# Editing a nanobody against a 23S rRNA methyltransferase

The target is 23S rRNA (guanine(745)-N(1))-methyltransferase from Planctomycetaceae.

Target sequence: MTESSLVRRLAGVPRLFDALRWMLEGGYRGHHGVVARHLNNVGRVLDLGCGTGIYAPFFPPDSYVGADLSEAYIAAAQAKFPGHRFVVQDGTRTSFQEAEFDACMISGVLHHLDDSQAAQLLEEASRVVRPGGTIVVWEDIPSRWWNGVGHVIHRLDLGNHIRSPEGYRQLLQRHFTIVCSEHMRSGAMDYQVFQAKRPAAL

Starting nanobody, numbered sequentially along the chain: QVQLQESGGGLVQAGGSLRLSCAGSGRTSGIDRMAWFRQAPGKEREFVSSIILSIGFTVYRDSVKGRFTIARDNAANAVYLQMNSLKPEDTAVYYCAATVLGDPPPYWGQGTQVTVSS

Structure prediction before any mutation:
């Protein structure tokens, strides 16, 4: 078996993991609900850490920009969602202008970042969203004790910085005023959702 | 693996209406989103509308919002685009597209011509 042959056989594995994750998330219906409830009609949205752009379909192309550090993810997003704008950016230090967006969404990103990195990302999100603009964050939280399936999934997710709801709240409160907080379950996964505002200019 | 067939295009007076249909065949069980795009002569293909099939969530280009309505057939793998108050600017080839879970590129139909006369 050559490395080329092994690589070709493994090329199908990412699609298999995506399908499995889709089933375990119950078709991502919980996440769809977050977008529908908190990001409807908010104006121009930055999807910071967009990955392959799974939330782009919820927005008109003229109202959405997806940003991710991974060139490979951005290429995949562009191929999957022609018409939507995707750009390669370091989310802690983007080339966007101050107050360029009406809203920013950050989904499934902070649990991969230590406190310093998370603070830098949230500071950048605050900079690029206009005063009074909306930030929506949702992240994995530790599964409840009665949710054995959720505990297994968290071990397989390889996220190193899954925090309690209070842990995520403390990170957000440095830059934003939290307006709404809710627990959301998506299939077997537990999430904490925050809708927050960048304070209005004084 | 997924084939899309548009129908319902044609010539119509300004202010009139048309209803486009898009039906999927082949391996349709994995379709999670269907969309309409259009391309006028000399212009790039542009998004018109989309629907997420599992939850019925719809998105519209600003210039068609309030005039066009996307809806799914109860059979789940077909969509319609009801186009009201048509303008000459809406003249284009309209394409149906389907996004399949796991496949990066969308599948495209062959297109149907819509011509709006003054």
């Amino acid at each position: 078996m050559t490395e080329s042959s092994l690589v070709r056989r493994l090329a199908g594995v990412p699609r298999l993991f995506d399908a499995l994750r889709w089933m375990l998330e119950g078709g991502y219906r919980g996440h769809h609900g977050v977008v529908a409830r908190h990001l409807n009609n908010v104006g121009r949205v930055l999807d910071l850490g967009c990955g392959t752009g799974i939330y782009a379909p919820f927005f008109p192309p003229d109202s959405y920009v997806g940003a991710d550090l991974s060139e490979a993810y951005i290429a995949a997003a562009q191929a999957k969602f022609p018409g939507h704008r995707f750009v390669v950016q370091d989310g802690t230090r983007t080339s966007f202008q101050e107050a360029e967006f009406d809203a920013c969404m950050i989904s499934g990103v902070l649990h991969h970042l230590d406190d310093s990195q998370a603070a830098q990302l949230l500071e950048e999100a605050s900079r690029v969203v206009r005063p009074g603009g909306t930030i929506v964050v949702w992240e994995d939280i530790p599964s409840r004790w009665w949710n054995g399936v959720g505990h297994v999934i968290h071990r397989l997710d390889l996220g190193n910085h899954i925090r309690s709801p209070e842990g995520y709240r403390q990170l957000l409160q440095r830059h934003f005023t939290i307006v709404c907080s809710e627990h959301m379950r998506s299939g077997a996964m537990d999430y904490q959702v925050f809708q927050a505002k960048r304070p209005a200019a004084l | 693996q997924v084939q899309l067939q548009e129908s319902g295009g044609g010539l119509v007076q300004a202010g009139g209406s048309l209803r486009l249909s898009c039906a999927g065949s082949g391996r349709t069980s994995g379709i999670d989103r269907m969309a309409w795009f259009r391309q006028a002569p000399g212009k790039e293909r542009e998004f018109v509308s989309s629907i997420i099939l599992s939850i019925g969530f719809t998105v519209y280009r600003d210039s068609v919002k309030g005039r066009f309505t996307i809806a799914r057939d109860n059979a789940a793998n077909a969509v319609y685009l009801q186009m009201n108050s048509l303008k000459p600017e809406d003249t284009a080839v309209y394409y149906c597209a389907a996004t399949v879970l796991g496949d990066p590129p969308p599948y495209w139909g062959q297109g149907t011509q819509v011509t709006v006369s003054s």

All structures and outcomes here are computed, not measured, and each change in binding reflects how a structure prediction model rates that variant's interface.

## Step 1: F to D at position 57

The binder's F57, in CDR2, rests against the target's F58, one aromatic ring on another. With aspartate in its place, the variant ranks lower than the starting design, and the model can no longer place it on the target with confidence. A short, charged side chain is probably a poor partner for a phenyl ring. The starting design remains the incumbent, the best so far.

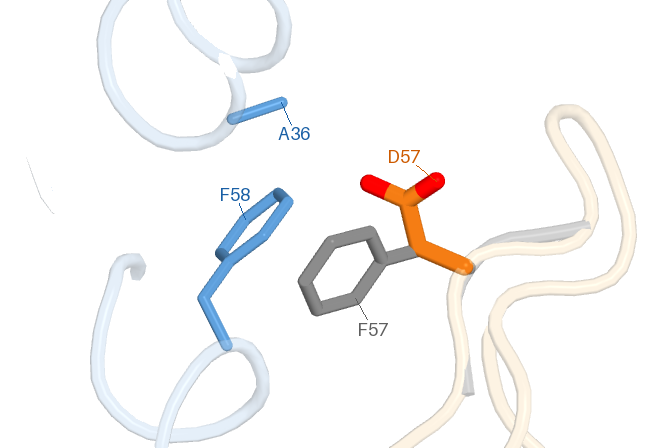
F to D at position 57, laid onto the earlier design's pose near the target's A36 and F58, with the old side chain in gray, the new one in orange and target residues in blue. Each close-up shows one of several predicted models, with close polar atoms joined by dashes; the text follows the consensus of the predictions, so the two can differ.

## Step 2: R to I at position 33, P to E at position 104

In CDR1, R33 lies against the target's P57 and F81. In CDR3, P104 makes a backbone-to-backbone hydrogen bond with the target's K80.

The double edit ranks worse and is dropped. No reliable pose emerges, so there are no new contacts to inspect. Isoleucine may lack arginine's reach, or losing the proline may loosen CDR3, but this step cannot separate the two.

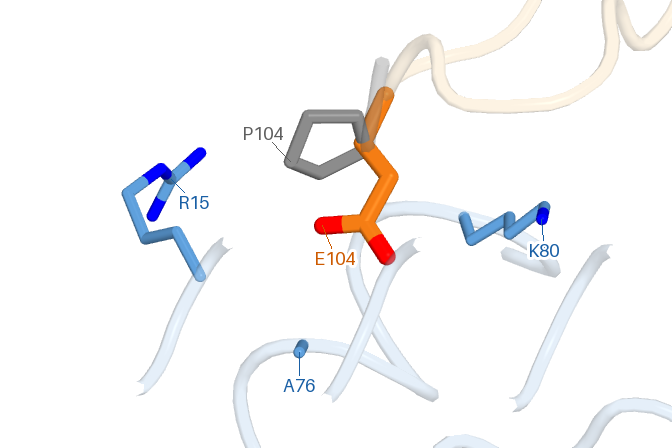
P to E at position 104, with the target's R15, A76 and K80.

## Step 3: G to F at position 102

G102 in CDR3 has no side chain to offer, and its contact is a backbone hydrogen bond to the target's R15. Phenylalanine here ranks far better, and this variant becomes the incumbent.

The hydrogen bond survives, while the new ring settles against the target's D18, A19 and W22. These residues lie on a helix, where the small alanine plausibly leaves room beside the tryptophan. The likely benefit is that the ring covers this surface without costing the backbone its contact.

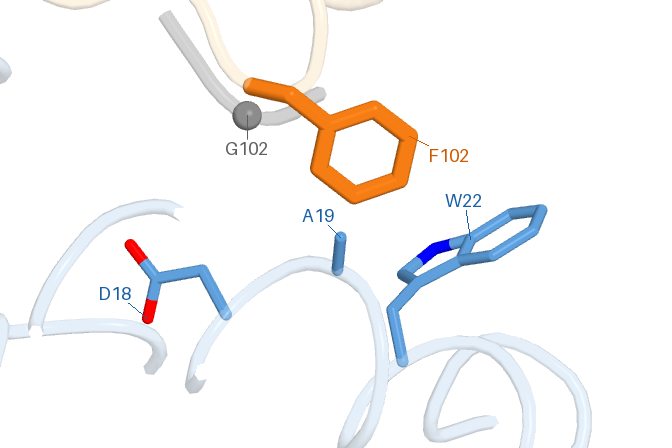
G to F at position 102, with the target's D18, A19 and W22.

## Step 4: I to W at position 55

The incumbent's I55, in CDR2, touches the target's F58. Swapping in tryptophan makes the design rank lower, so isoleucine stays.

W55 still meets F58 and also reaches the target's H32, so lost contacts do not explain the result. Perhaps the bulky ring fits less comfortably than a compact aliphatic side chain.

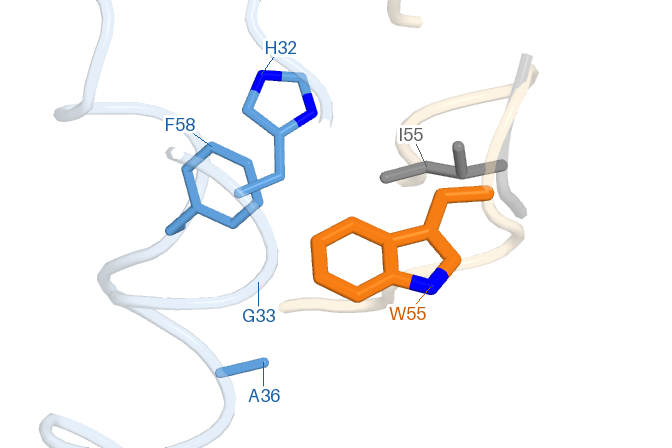
I to W at position 55, with the target's H32, G33, A36 and F58.

## Step 5: L to I at position 101, D to L at position 103

Both edits fall in CDR3, where L101 leans on the target's W22 and D103 only grazes R15. Together they rank worse than the incumbent, and neither is kept.

I101 still touches W22, and L103 is as marginal to R15 as the aspartate was, so the contacts offer little explanation. Branching closer to the backbone at 101 could matter, as could removing a negative charge near an arginine.

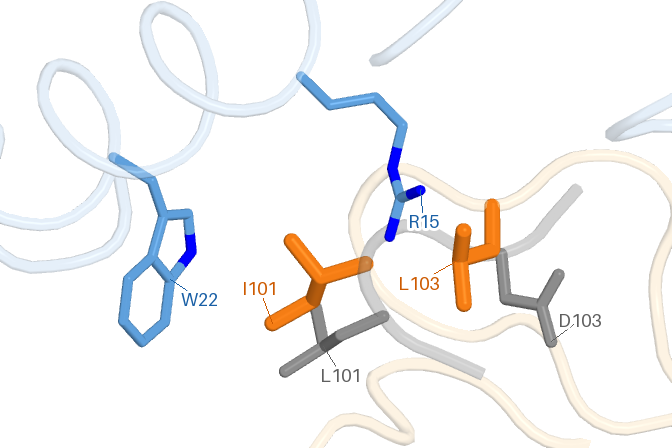
L to I at position 101 and D to L at position 103, with the target's R15 and W22.

## Step 6: L to Y at position 101

This time L101, the neighbor of the target's W22, changes alone. The tyrosine variant ranks far lower and is set aside.

Yet Y101 touches more of the target: it packs against D18, W22, Y28 and I54, and its backbone forms a hydrogen bond to K80. One possible reading is that the larger residue pushes CDR3 into a less favorable arrangement. A longer list of contacts need not mean a better predicted interface.

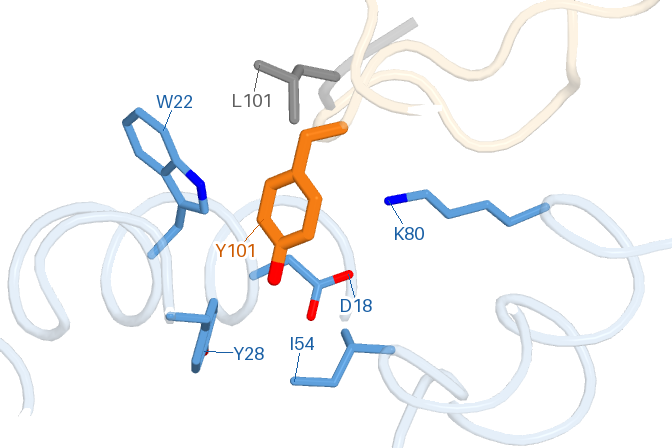
L to Y at position 101, with the target's D18, W22, Y28, I54 and K80.

## Step 7: F to M at position 102

The binder's F102 covers the target's D18, A19 and W22, with its backbone bonded to R15. Methionine ranks worse, and the incumbent holds.

M102 keeps A19 and W22 but loses both D18 and the hydrogen bond. Being hydrophobic does not seem to be enough here, since a flexible chain probably covers the helix less well than a flat, rigid ring.

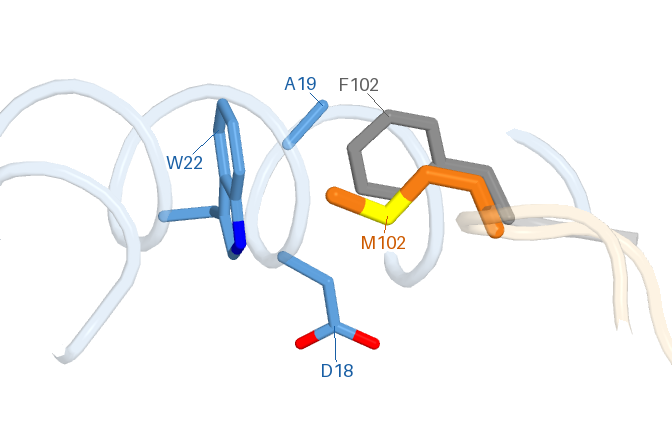
F to M at position 102, with the target's D18, A19 and W22.

## Step 8: F to E at position 102

The same phenylalanine, against D18, A19 and W22 of the target, now becomes glutamate. The result ranks far worse, and F102 stays.

The model finds no convincing way to dock this variant. Although the target's R15 is nearby, glutamate would bring a negative charge close to D18 and onto an otherwise largely nonpolar patch, which likely explains the drop.

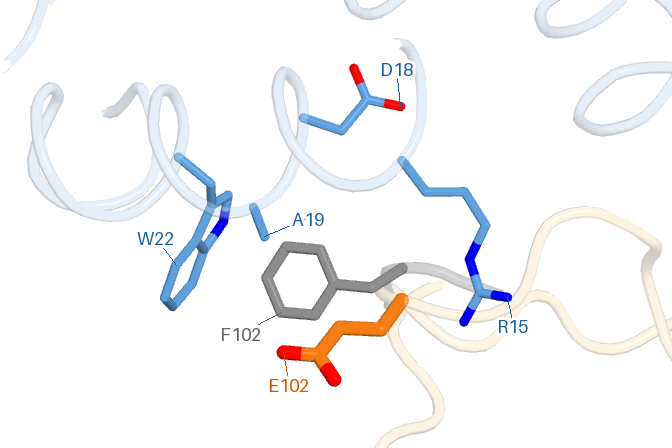
F to E at position 102, laid onto the earlier design's pose, with the target's R15, D18, A19 and W22.

## Step 9: P to Y at position 106

P106, late in CDR3, sits against the target's K80 and P82. With tyrosine there, the design ranks far lower, and the edit is discarded.

The pose becomes uncertain, so any reason is tentative. Proline both restrains the backbone and offers a compact packing surface, and tyrosine may be too large or leave the loop too free.

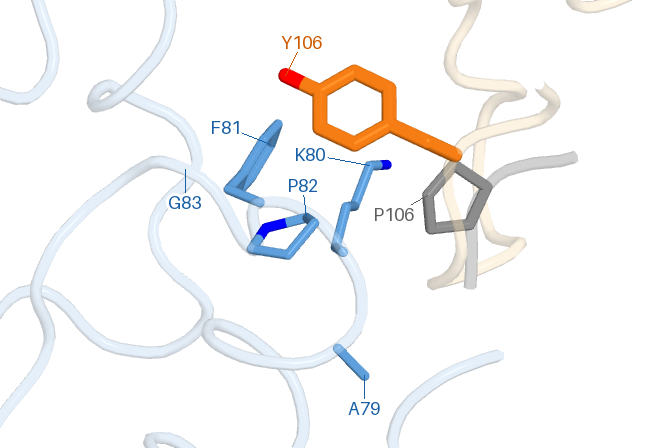
P to Y at position 106, with the target's A79, K80, F81, P82 and G83.

## Step 10: R to Y at position 33, F to W at position 57

The binder's R33 contacts the target's P57 and F81, while the binder's F57 contacts F58. This pair of edits ranks higher, and both pass into the new incumbent.

Y33 keeps the arginine's partners, now meeting a proline and a phenylalanine with an aromatic ring. W57 retains F58, extends to the target's A36 and N40, and hydrogen-bonds to the backbone of F58. Tryptophan offers a broader face than phenylalanine, plus an NH donor. Both changes make chemical sense, but neither can be credited alone.

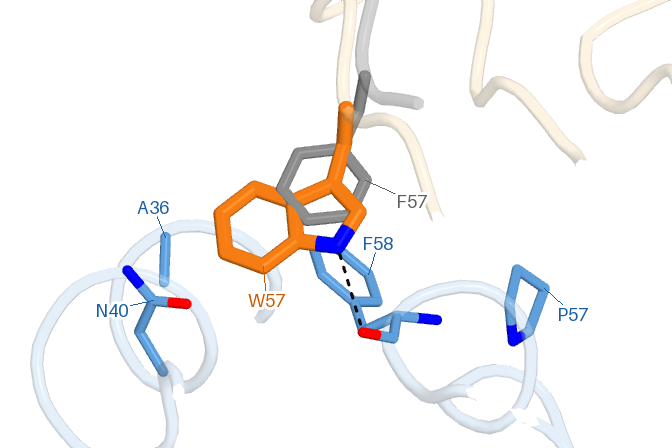
F to W at position 57, with the target's A36, N40, P57 and F58.

## Step 11: I to H at position 55, F to M at position 102

I55 touches the target's F58, and F102 lies across D18, A19 and W22 with a backbone bond to R15. The combination ranks below the incumbent and is not carried forward.

H55 gives up F58 to pack against and hydrogen-bond with the target's H32. M102 keeps the backbone bond and touches R15 and A19, but leaves D18 and W22. Methionine already ranked worse on its own in step 7, so it may account for the loss. The histidine's own effect is unknown, though it does not rescue the pair.

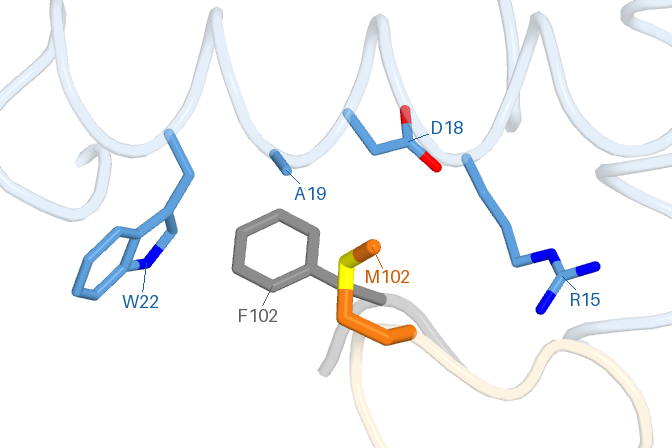
F to M at position 102, with the target's R15, D18, A19 and W22.

## Step 12: Y to T at position 33

The binder's Y33 packs against the target's P57 and F81. Threonine ranks lower, leaving the incumbent in place.

T33 only brushes P57 and no longer reaches F81. Elsewhere, the framework residue W108 loses its contact with the target's P82. Threonine appears too short to span this site, and the binder may sit a little differently as a result.

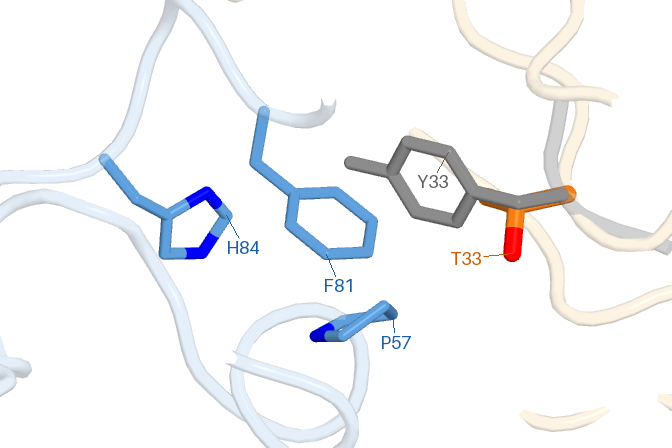
Y to T at position 33, with the target's P57, F81 and H84.

## Step 13: W to P at position 57

The binder's W57 spans the target's A36, N40 and F58 and bonds to the F58 backbone. A proline here ranks far worse, so tryptophan is retained.

Only the packing against F58 remains. Proline has neither the reach nor the hydrogen-bond donor of tryptophan, and it may also strain the CDR2 backbone.

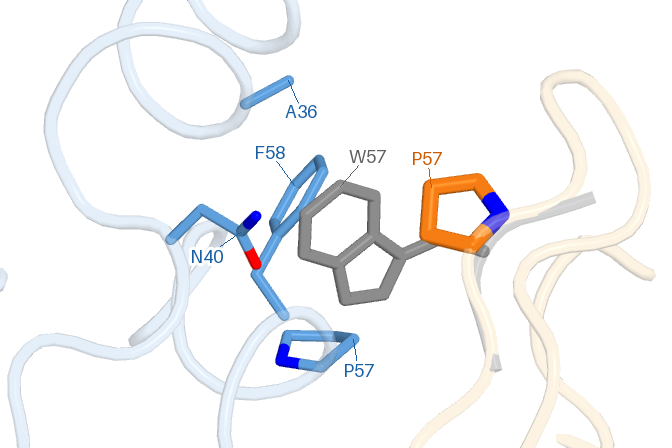
W to P at the binder's position 57, with the target's A36, N40, P57 and F58.

## Step 14: Y to D at position 33

Aspartate now replaces the tyrosine that meets the target's P57 and F81. The variant ranks far below the incumbent and goes no further.

No dependable pose is predicted. Aspartate is short, like threonine, and it would also set a carboxylate against nonpolar rings. Arginine is charged too and did pack here, but its long chain offers a hydrocarbon surface that aspartate lacks.

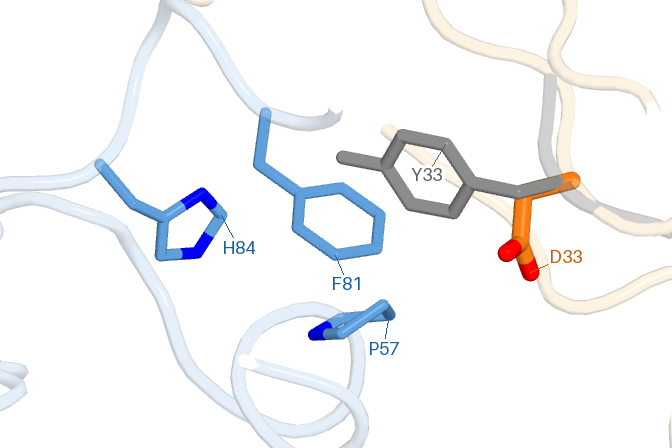
Y to D at position 33, laid onto the earlier design's pose, with the target's P57, F81 and H84.

## Step 15: Y to P at position 33, T to A at position 99

Y33 contacts the target's P57 and F81, and T99 in CDR3 hydrogen-bonds to the backbone of the target's K80. Changed together, they give a design that ranks far lower, and both edits are dropped.

P33 holds on to P57 but misses F81, and A99, with no hydroxyl, makes no consistent contact. The binder's P104 gains a backbone hydrogen bond with K80, which evidently does not compensate. Each edit removes an interaction, so either or both could be responsible.

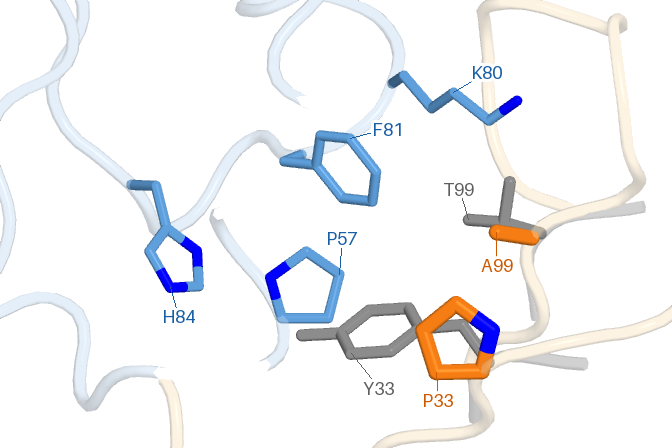
Y to P at position 33 and T to A at position 99, with the target's P57, K80, F81 and H84.

## Step 16: W to M at position 57

Methionine takes the place of the tryptophan that covers the target's A36, N40 and F58. It ranks far worse, and W57 stays.

M57 touches only F58, without the hydrogen bond. The binder's V59 also loses F58, while P104 picks up packing against K80. Methionine puts no special strain on the backbone, so this result and step 13 together suggest that the tryptophan side chain itself is what matters.

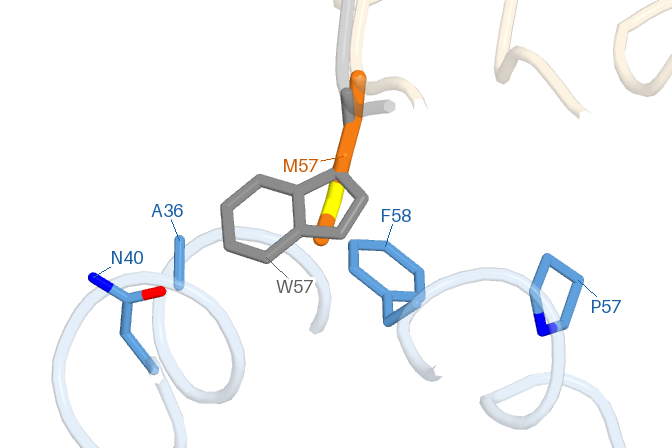
W to M at position 57, with the target's A36, N40, P57 and F58.

## Step 17: P to V at position 105

P105 in CDR3 makes only glancing contact with the target's A79. The valine variant ranks better and takes over as the incumbent.

V105 itself merely skims A79 and K80, but the binder's D103 gains a backbone hydrogen bond to K80. The benefit may be indirect: releasing one proline in a run of them could let the loop settle more favorably.

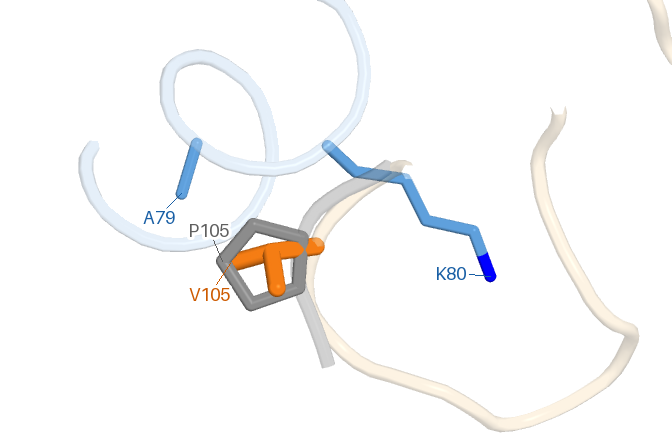
P to V at position 105, with the target's A79 and K80.

## The final design

The best design overall carries four edits: R to Y at position 33, F to W at position 57, G to F at position 102 and P to V at position 105. It ranks far higher than the starting nanobody, and its interface is predicted with confidence.

Final sequence: QVQLQESGGGLVQAGGSLRLSCAGSGRTSGIDYMAWFRQAPGKEREFVSSIILSIGWTVYRDSVKGRFTIARDNAANAVYLQMNSLKPEDTAVYYCAATVLFDPVPYWGQGTQVTVSS

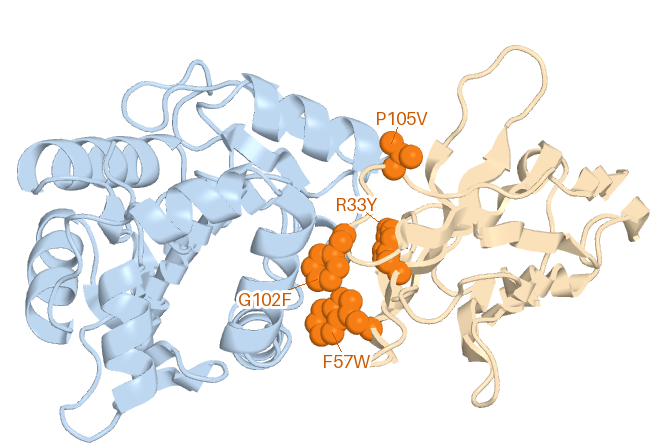
The whole final complex, with the target in pale blue, the binder in pale orange and the side chains that differ from the start as orange spheres.

## What this target wants from a binder

The predictions favor aromatic side chains at three binder positions. Phenylalanine at 102 covers the target's helical patch of D18, A19 and W22, and gives the largest gain traceable to a single edit. Tryptophan at 57 spans A36, N40 and F58 and bonds to the F58 backbone. Tyrosine at 33 bridges P57 and F81. The last two arrive together, but each ranks above the single replacements later tried for it.

Around these, the modelled interface relies on mostly nonpolar packing. The binder's I52, I55 and V59 gather around the target's F58, and L101 meets W22. From the framework, F37, F47 and W108 touch the target's loop residues G83, P61 and P82, respectively. CDR3 engages the target's K80 through T99, P106 and the backbone of D103, and the predictions favor valine over proline at 105 while keeping the proline at 106.

They disfavor acidic residues at 33, 57 and 102, short side chains at 33, proline or methionine at 57, and methionine at 102. Rings are not welcome everywhere, either: tryptophan at 55 and tyrosine at 101 or 106 all rank lower, so those positions are best left with their compact, nonpolar side chains.